Biochemist: The target is a helix-turn-helix domain protein from Phascolarctobacterium.

Its sequence is: MQKYIGRQLKTARLNKKLTQEQIAEAVGLSAKHYGCIERGEVSTTVAVLTRLQQVLEFEVSIMIKK

The starting antibody Fv is: VH: EVQLVQSGAEVKKPGSSVKVSCKASGGSFNYHAMSWVRQAPGQGLEWMGVIIPIIDIANYAQKFQGRVTITADESTSTAYMELSSLRSEDTAVYYCARRSDSVSSDVFSYWGQGTLVTVSS VL: NFMLTQPHSVSESPGKTVTISCTRSSGSIDSDDVQWYQQRPGSAPTTVIYEDNKRPSGVPDRFSGSIDSSSNSASLTISGLKTEDEADYYCQSFDNDALSKVFGGGTKLTVL

Backbone model:
Amino acid sequence: MQKYIGRQLKTARLNKKLTQEQIAEAVGLSAKHYGCIERGEVSTTVAVLTRLQQVLEFEVSIMIKK
Amino acid sequence: EVQLVQSGAEVKKPGSSVKVSCKASGGSFNYHAMSWVRQAPGQGLEWMGVIIPIIDIANYAQKFQGRVTITADESTSTAYMELSSLRSEDTAVYYCARRSDSVSSDVFSYWGQGTLVTVSS
Amino acid sequence: NFMLTQPHSVSESPGKTVTISCTRSSGSIDSDDVQWYQQRPGSAPTTVIYEDNKRPSGVPDRFSGSIDSSSNSASLTISGLKTEDEADYYCQSFDNDALSKVFGGGTKLTVL
């Protein structure tokens, strides 16, 4: 799940031509921590993921969907 | 070289609002986040929030959520911080700050000169 | 949410070495990078250390930063103290749970 979310975030960010630093600032994370999320090295919360969807204008399927 | 020039000092009454400006020169304005940090007299630094002009998204510290609005005007290379429902404890010097293009961390490399806002009855 | 605790003041003589501590109250100091800012009276802060131990261009190498995981703290060390180093010093890190930038309370350095 973490690696899947990270790849979706990276694709969406690159499509918008934004840096990791710009996304991190927009959601309130450090650039270091956002980078870890994008690489699938740490998990992220629903709150952070919601902000990321607003900034990147993409949808991420959550594991609990039916 | 980036320079950040802020608007002049203001004296406000409790319950009113203040809007401080920060004009950037040098470098690309819209591509860089602009943060606001305040400092009450004799006290430490306190982060208030940030605007990322190119995507027009602001993010605020929880303490200021609902009272602060941070905006940017790309055409004038100017960021704004508006704080409403002012109280005496909002008396502080307000700084704008941003990071360097050459640093990948969230470090504040450039700072405005500061704007003193005094809230008195 | 965590706090960064600094001593209120430190003093030392010119030519000597001072260390200013920055202790994280909860969670690990290793969770994110630590920055250090210098603020002279009447002036805006300037960066002297970023990413724990890196110096921006123009900052003398007598300024150094370090992390001590065992005490959950960061330190700013200034060797060869000069009178011009007399200033307030703030550490800063990120609270990635609170989604905010956190400053330490500040330390007044007096060079006697």

Structural biologist: Every structure and binding outcome here comes from computation, not from experiment.

Biochemist: Numbering each chain sequentially, with H: for heavy, L: for light and no prefix for the target, what does H:A33V do to binding?

Structural biologist: It reduces predicted binding. H:A33, in CDR-H1, rests against E25. Valine may be too bulky there, but the variant cannot be placed reliably on the target, so that is an inference.

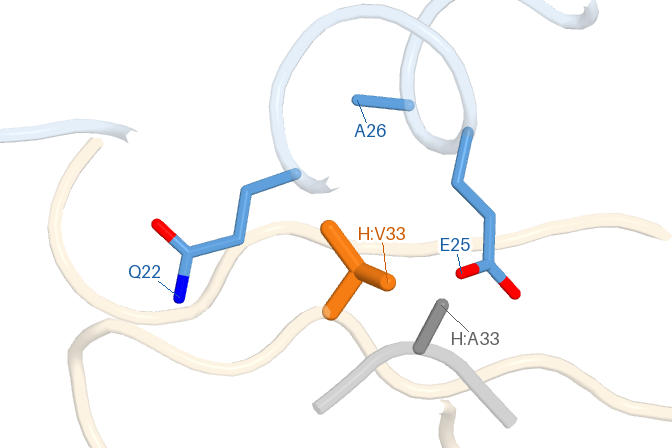
H:A33V beside Q22, E25 and A26, with the old side chain gray, the new one orange and target residues blue. These views use one predicted model apiece and draw its polar contacts as dashes; the discussion ignores those that don't recur across predictions.

Biochemist: Is the Fv a worse binder after H:I52R than the running best, still the starting design?

Structural biologist: Yes, it is predicted to bind far worse. H:I52, in CDR-H2, lies against E25 and A26. Arginine yields no dependable pose; its length may outweigh any attraction to E25.

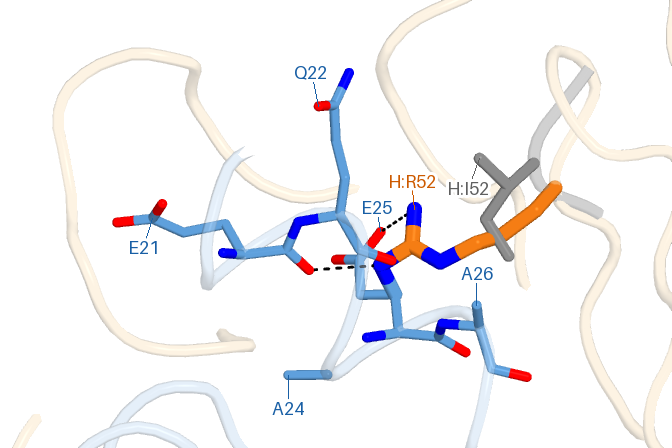
H:I52R with E21, Q22, E25 and A26.

Biochemist: Is binding diminished in the L:K101Y variant?

Structural biologist: Yes, greatly, in the prediction. L:K101, in CDR-L3, forms a salt bridge with E25. The variant's placement is uncertain, but neutral tyrosine cannot supply that charge pairing, which probably explains the loss.

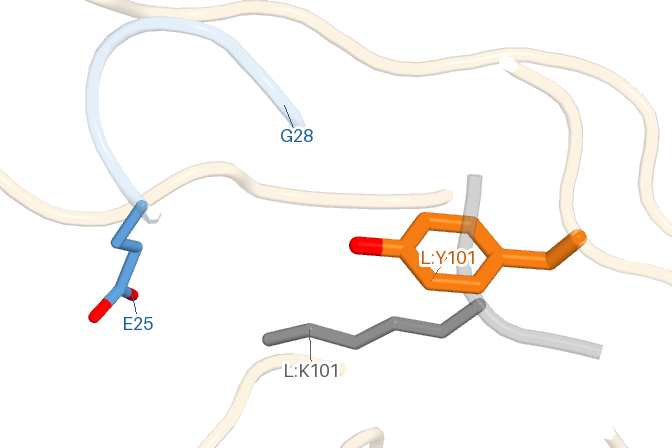
L:K101Y near E25 and G28.

Biochemist: Summarise the binding consequence of L:L99H.

Structural biologist: Greatly enhanced predicted binding, making this the running best. In CDR-L3, leucine touches G28, L29, V48 and R51. Histidine stays against G28 and R51 and hydrogen-bonds to R51 and the G28 backbone. Satisfying those polar groups seems worth more than leucine's broader nonpolar contact.

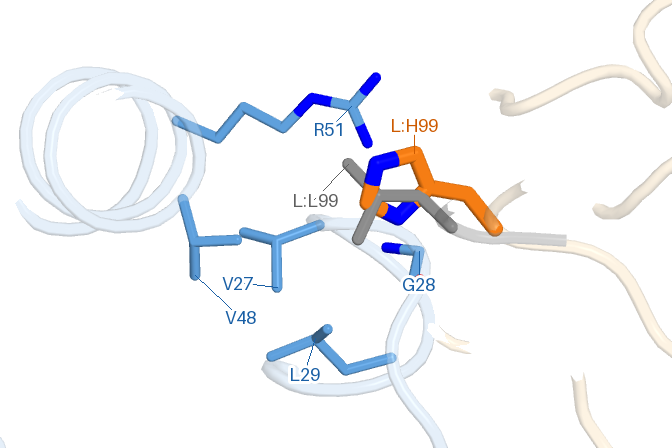
L:L99H among G28, L29, V48 and R51.

Biochemist: Does adding L:D30N, L:D33G and L:N96D make a worse binder?

Structural biologist: Yes, it is expected to bind far worse. L:D30 and L:D33, in CDR-L1, only graze K32 in the running best. L:N96, in CDR-L3, contacts L29 and H33 and hydrogen-bonds to the S30 backbone. With no trustworthy pose for the combination, no single substitution can be blamed.

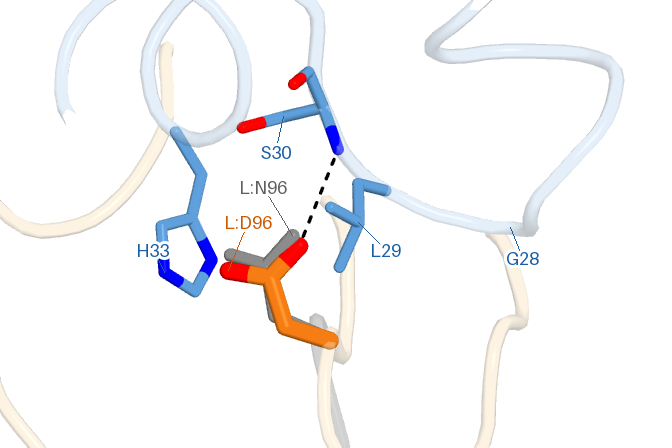
L:N96D with L29, S30 and H33.

Biochemist: Does H:I52H diminish binding?

Structural biologist: Yes, predicted binding falls. Histidine gives up isoleucine's contact with E25 and A26 to touch and hydrogen-bond with Q22. Meanwhile, R51 switches its hydrogen bond from L:H99 to H:N59. The polar ring may fit poorly where an aliphatic group sits comfortably.

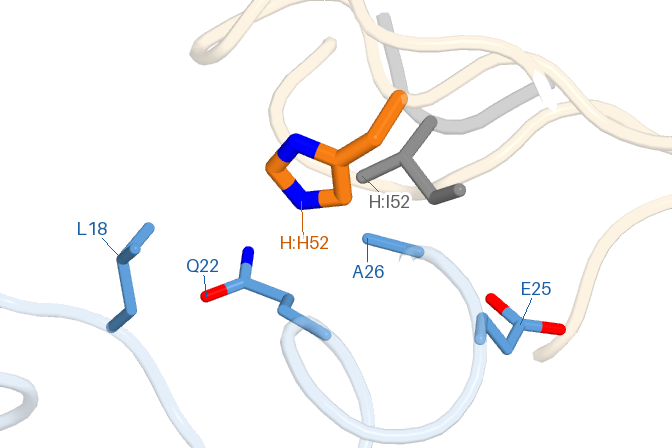
H:I52H beside L18, Q22, E25 and A26.

Biochemist: What is the consequence of H:I52V?

Structural biologist: Enhanced binding in the model, so it joins L:L99H in the running best. Valine keeps the contacts with E25 and A26 and adds Q22. Taken with arginine and histidine, this suggests a tight space suited to a compact nonpolar side chain.

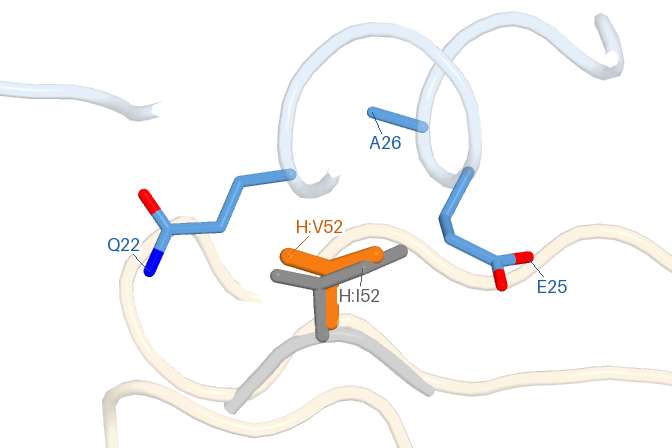
H:I52V with Q22, E25 and A26.

Biochemist: Is the binder worse after H:Y31F?

Structural biologist: No, it is predicted to bind about the same, and the running best stands. This CDR-H1 residue hydrogen-bonds to Q22 through its backbone. Phenylalanine preserves that bond and also touches T19, so tyrosine's hydroxyl appears dispensable.

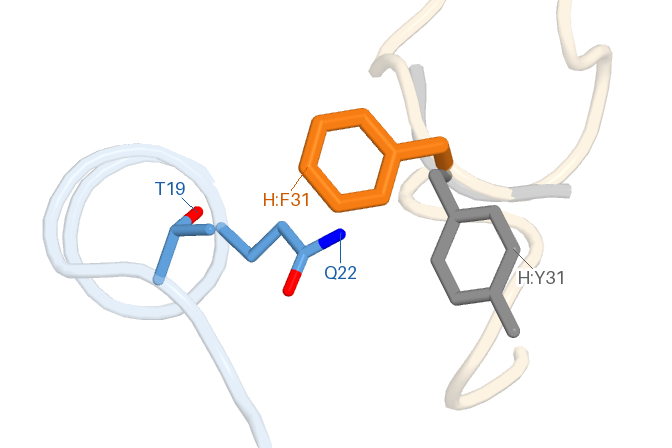
H:Y31F near T19 and Q22.

Biochemist: Is binding diminished with L:D32E?

Structural biologist: No, computed binding is essentially unchanged, and aspartate stays. Either acid at this CDR-L1 position hydrogen-bonds to S30, so the extra methylene seems tolerated without adding anything.

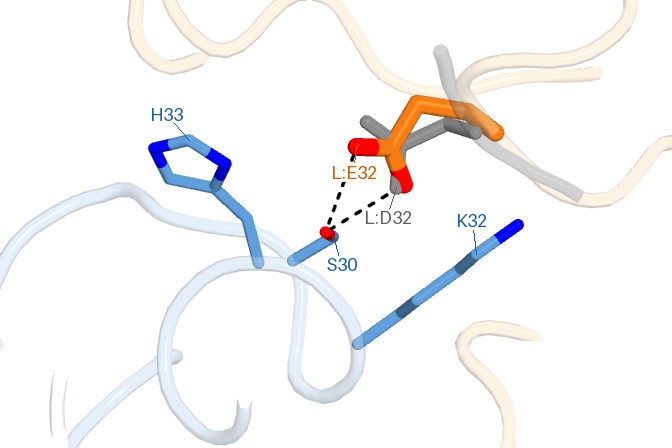
L:D32E beside S30, K32 and H33.

Biochemist: Summarise the effect of H:N59D, H:R99Q and H:S104K together.

Structural biologist: Sharply reduced predicted binding. H:N59, in CDR-H2, hydrogen-bonds to R51 and the backbone of E25 and A26; aspartate bonds to the G28 backbone instead. In CDR-H3, H:R99 leans on E21, which glutamine scarcely reaches, while lysine at H:104 settles against E21 where serine only skims E21 and A31. Losing asparagine's hydrogen-bond donor could matter, but the effects cannot be separated.

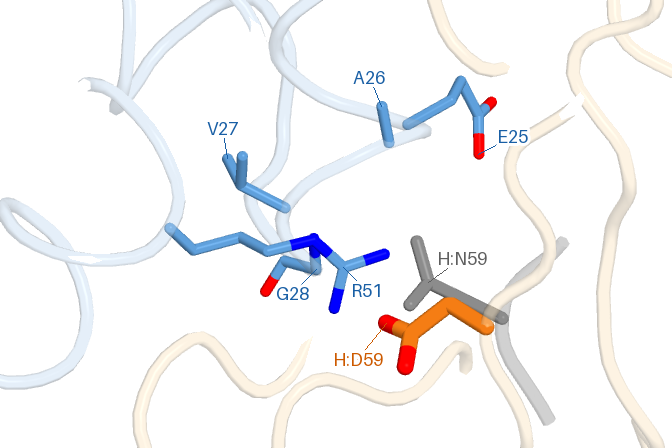
H:N59D with E25, A26, G28 and R51.

Biochemist: Does H:Y31S bind worse than the running best?

Structural biologist: No, about the same by prediction, and it is not carried forward. The backbone bond to Q22 survives removal of the ring, suggesting that the main chain does the work here.

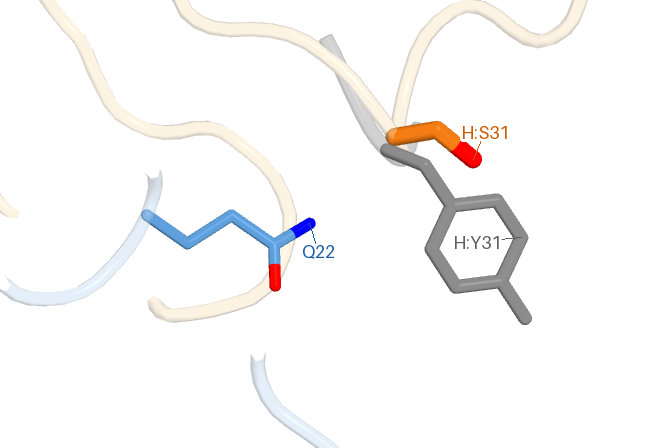
H:Y31S next to Q22.

Biochemist: Is binding diminished by H:I55W, H:R99S and L:N96Y?

Structural biologist: Yes, modelled binding drops steeply. Tryptophan in CDR-H2 extends isoleucine's contact with L18 to Q22, A26 and V55. However, H:S99 loses E21, and L:Y96 keeps L29 and H33 but lacks the bond to the S30 backbone. Among other shifts, H:Y31 loses its bond to Q22 and H:I57 leaves V55. Added bulk may displace useful interactions, though no substitution is tested alone.

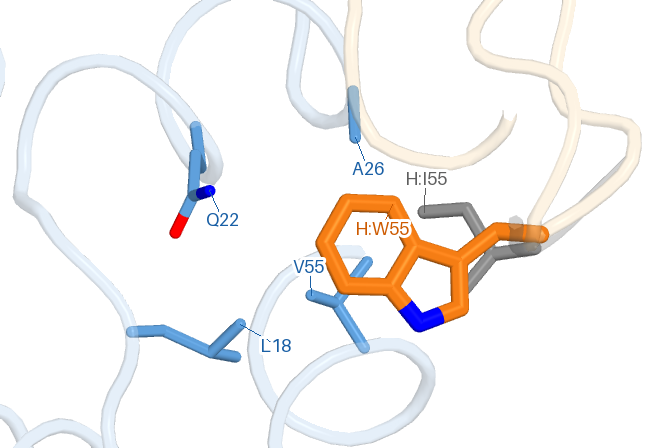
H:I55W with L18, Q22, A26 and V55, the old binder overlaid on the new pose.

Biochemist: What does L:F94Y do to binding?

Structural biologist: Predicted binding is about level, so phenylalanine stays. Either ring in CDR-L3 covers G28, L29 and S30. Tyrosine adds hydrogen bonds to the backbone of G28 and L29, and the contacts do not explain why these bring no gain.

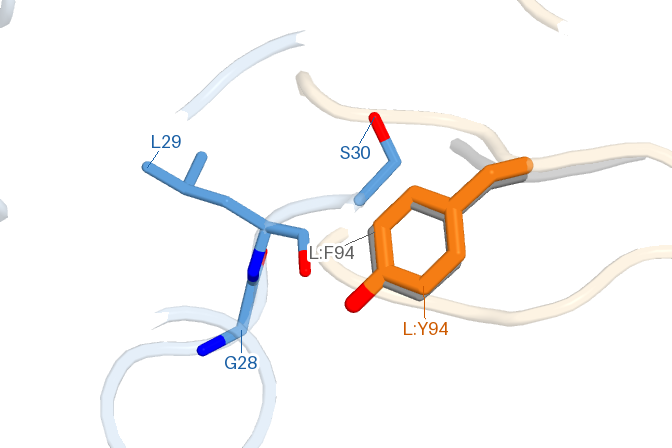
L:F94Y alongside G28, L29 and S30.

Biochemist: Is the Fv a worse binder after L:D32F?

Structural biologist: Yes, it is computed to bind worse. Phenylalanine touches S30 but cannot replace aspartate's hydrogen bond. L:N96 also loses L29 and its bond to the S30 backbone, bonding to H33 instead. Since glutamate is tolerated, L:32 seems to need a polar partner for S30.

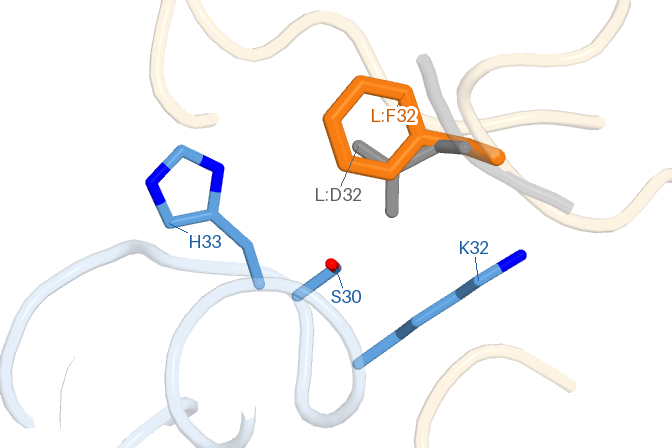
L:D32F near S30, K32 and H33.

Biochemist: Is binding diminished by H:N30R, H:Y31L and H:I55L?

Structural biologist: No, predicted binding is enhanced, and this design becomes the running best. H:30, in CDR-H1, makes no lasting target contact before or after, and H:L31 keeps the backbone bond to Q22. H:L55 retains L18 and gains V55, while neighbouring H:I54 gains Q22. Better CDR-H2 packing is a plausible cause, but the credit belongs to the set.

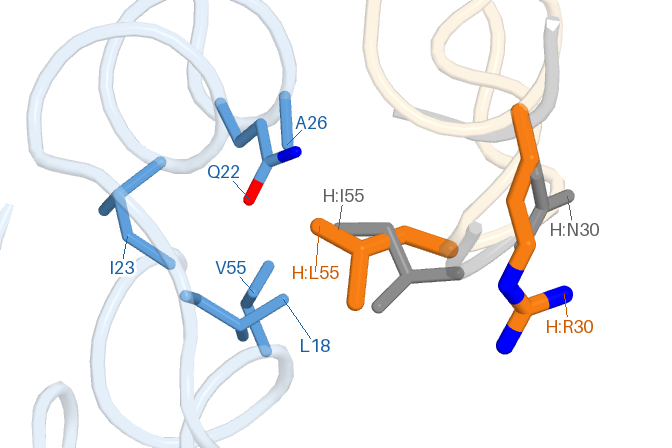
H:I55L and H:N30R with L18, Q22, A26 and V55.

Biochemist: Summarise the effect of H:L31V, H:I54Y and H:R99G on that design.

Structural biologist: Reduced binding, by prediction. H:V31 keeps the backbone bond to Q22. H:Y54 retains isoleucine's contacts with L18 and Q22 and adds a bond to the Q22 backbone, and H:S105 gains a bond to E25. But H:G99 loses E21, H:V52 loses Q22, and H:L55 leaves L18 and V55. The lost packing may outweigh the new hydrogen bonds.

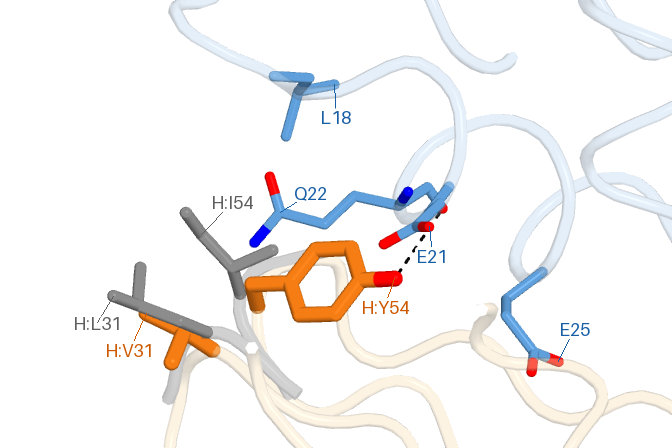
H:I54Y and H:L31V with L18, E21, Q22 and E25.

Biochemist: Is H:D106N a worse binder than the running best?

Structural biologist: No, it is expected to bind about the same, so aspartate remains. H:D106, in CDR-H3, touches S30 and hydrogen-bonds to the A31 backbone, but sits near the similarly charged E25. Asparagine removes that repulsion yet merely brushes S30, so gain and loss may cancel.

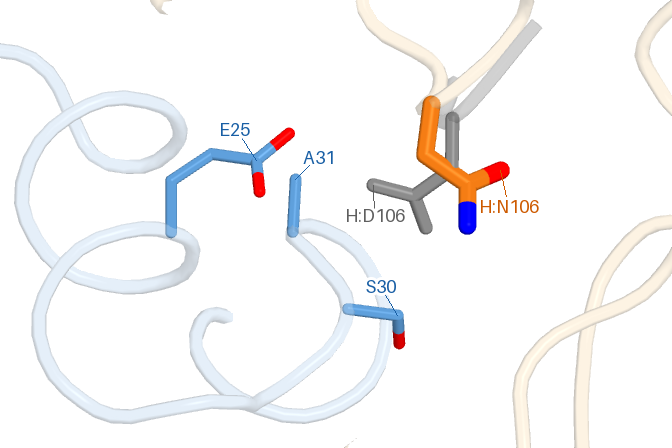
H:D106N beside E25, S30 and A31.

Biochemist: Which design is best overall?

Structural biologist: The one carrying L:L99H, H:I52V, H:N30R, H:Y31L and H:I55L. It is predicted to bind far better than the start, with a confidently modelled interface.

Its sequence is: VH: EVQLVQSGAEVKKPGSSVKVSCKASGGSFRLHAMSWVRQAPGQGLEWMGVIVPILDIANYAQKFQGRVTITADESTSTAYMELSSLRSEDTAVYYCARRSDSVSSDVFSYWGQGTLVTVSS VL: NFMLTQPHSVSESPGKTVTISCTRSSGSIDSDDVQWYQQRPGSAPTTVIYEDNKRPSGVPDRFSGSIDSSSNSASLTISGLKTEDEADYYCQSFDNDAHSKVFGGGTKLTVL

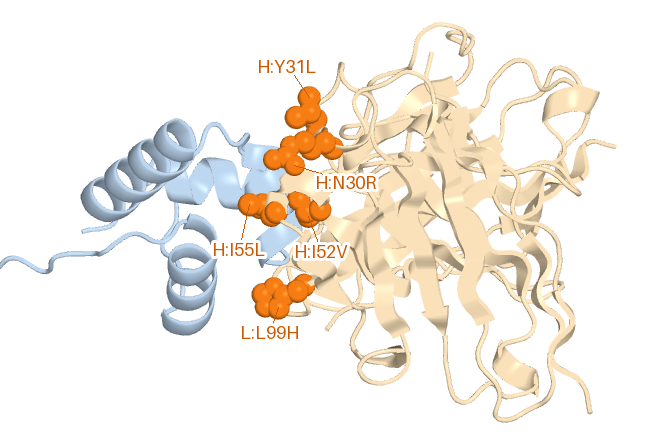
The whole final complex, with the target pale blue, the binder pale orange and side chains that differ from the start as orange spheres.

Biochemist: What does this target want from a binder?

Structural biologist: Along the helix bearing Q22, E25 and A26, the predictions favor compact nonpolar side chains, alanine at H:33 and valine at H:52, with lysine at L:101 to pair with E25. Aliphatic residues at H:54, H:55 and H:57 cover the patch around L18 and V55. H:31 bonds through its backbone and accepts varied side chains.

At the loop from G28 to S30, they favor histidine at L:99, whose bond to the G28 backbone persists in the final design although its bond to R51 does not. They also favor an aromatic ring at L:94 and an acidic hydrogen-bond partner at L:32.

They argue against enlarging H:33, putting large polar residues at H:52, or replacing the charges at L:101 and L:32 with aromatic rings. H:N59, H:R99, L:N96 and L:D33, which pairs with K32 in the final design, also look worth keeping, though that evidence comes only from combined substitutions.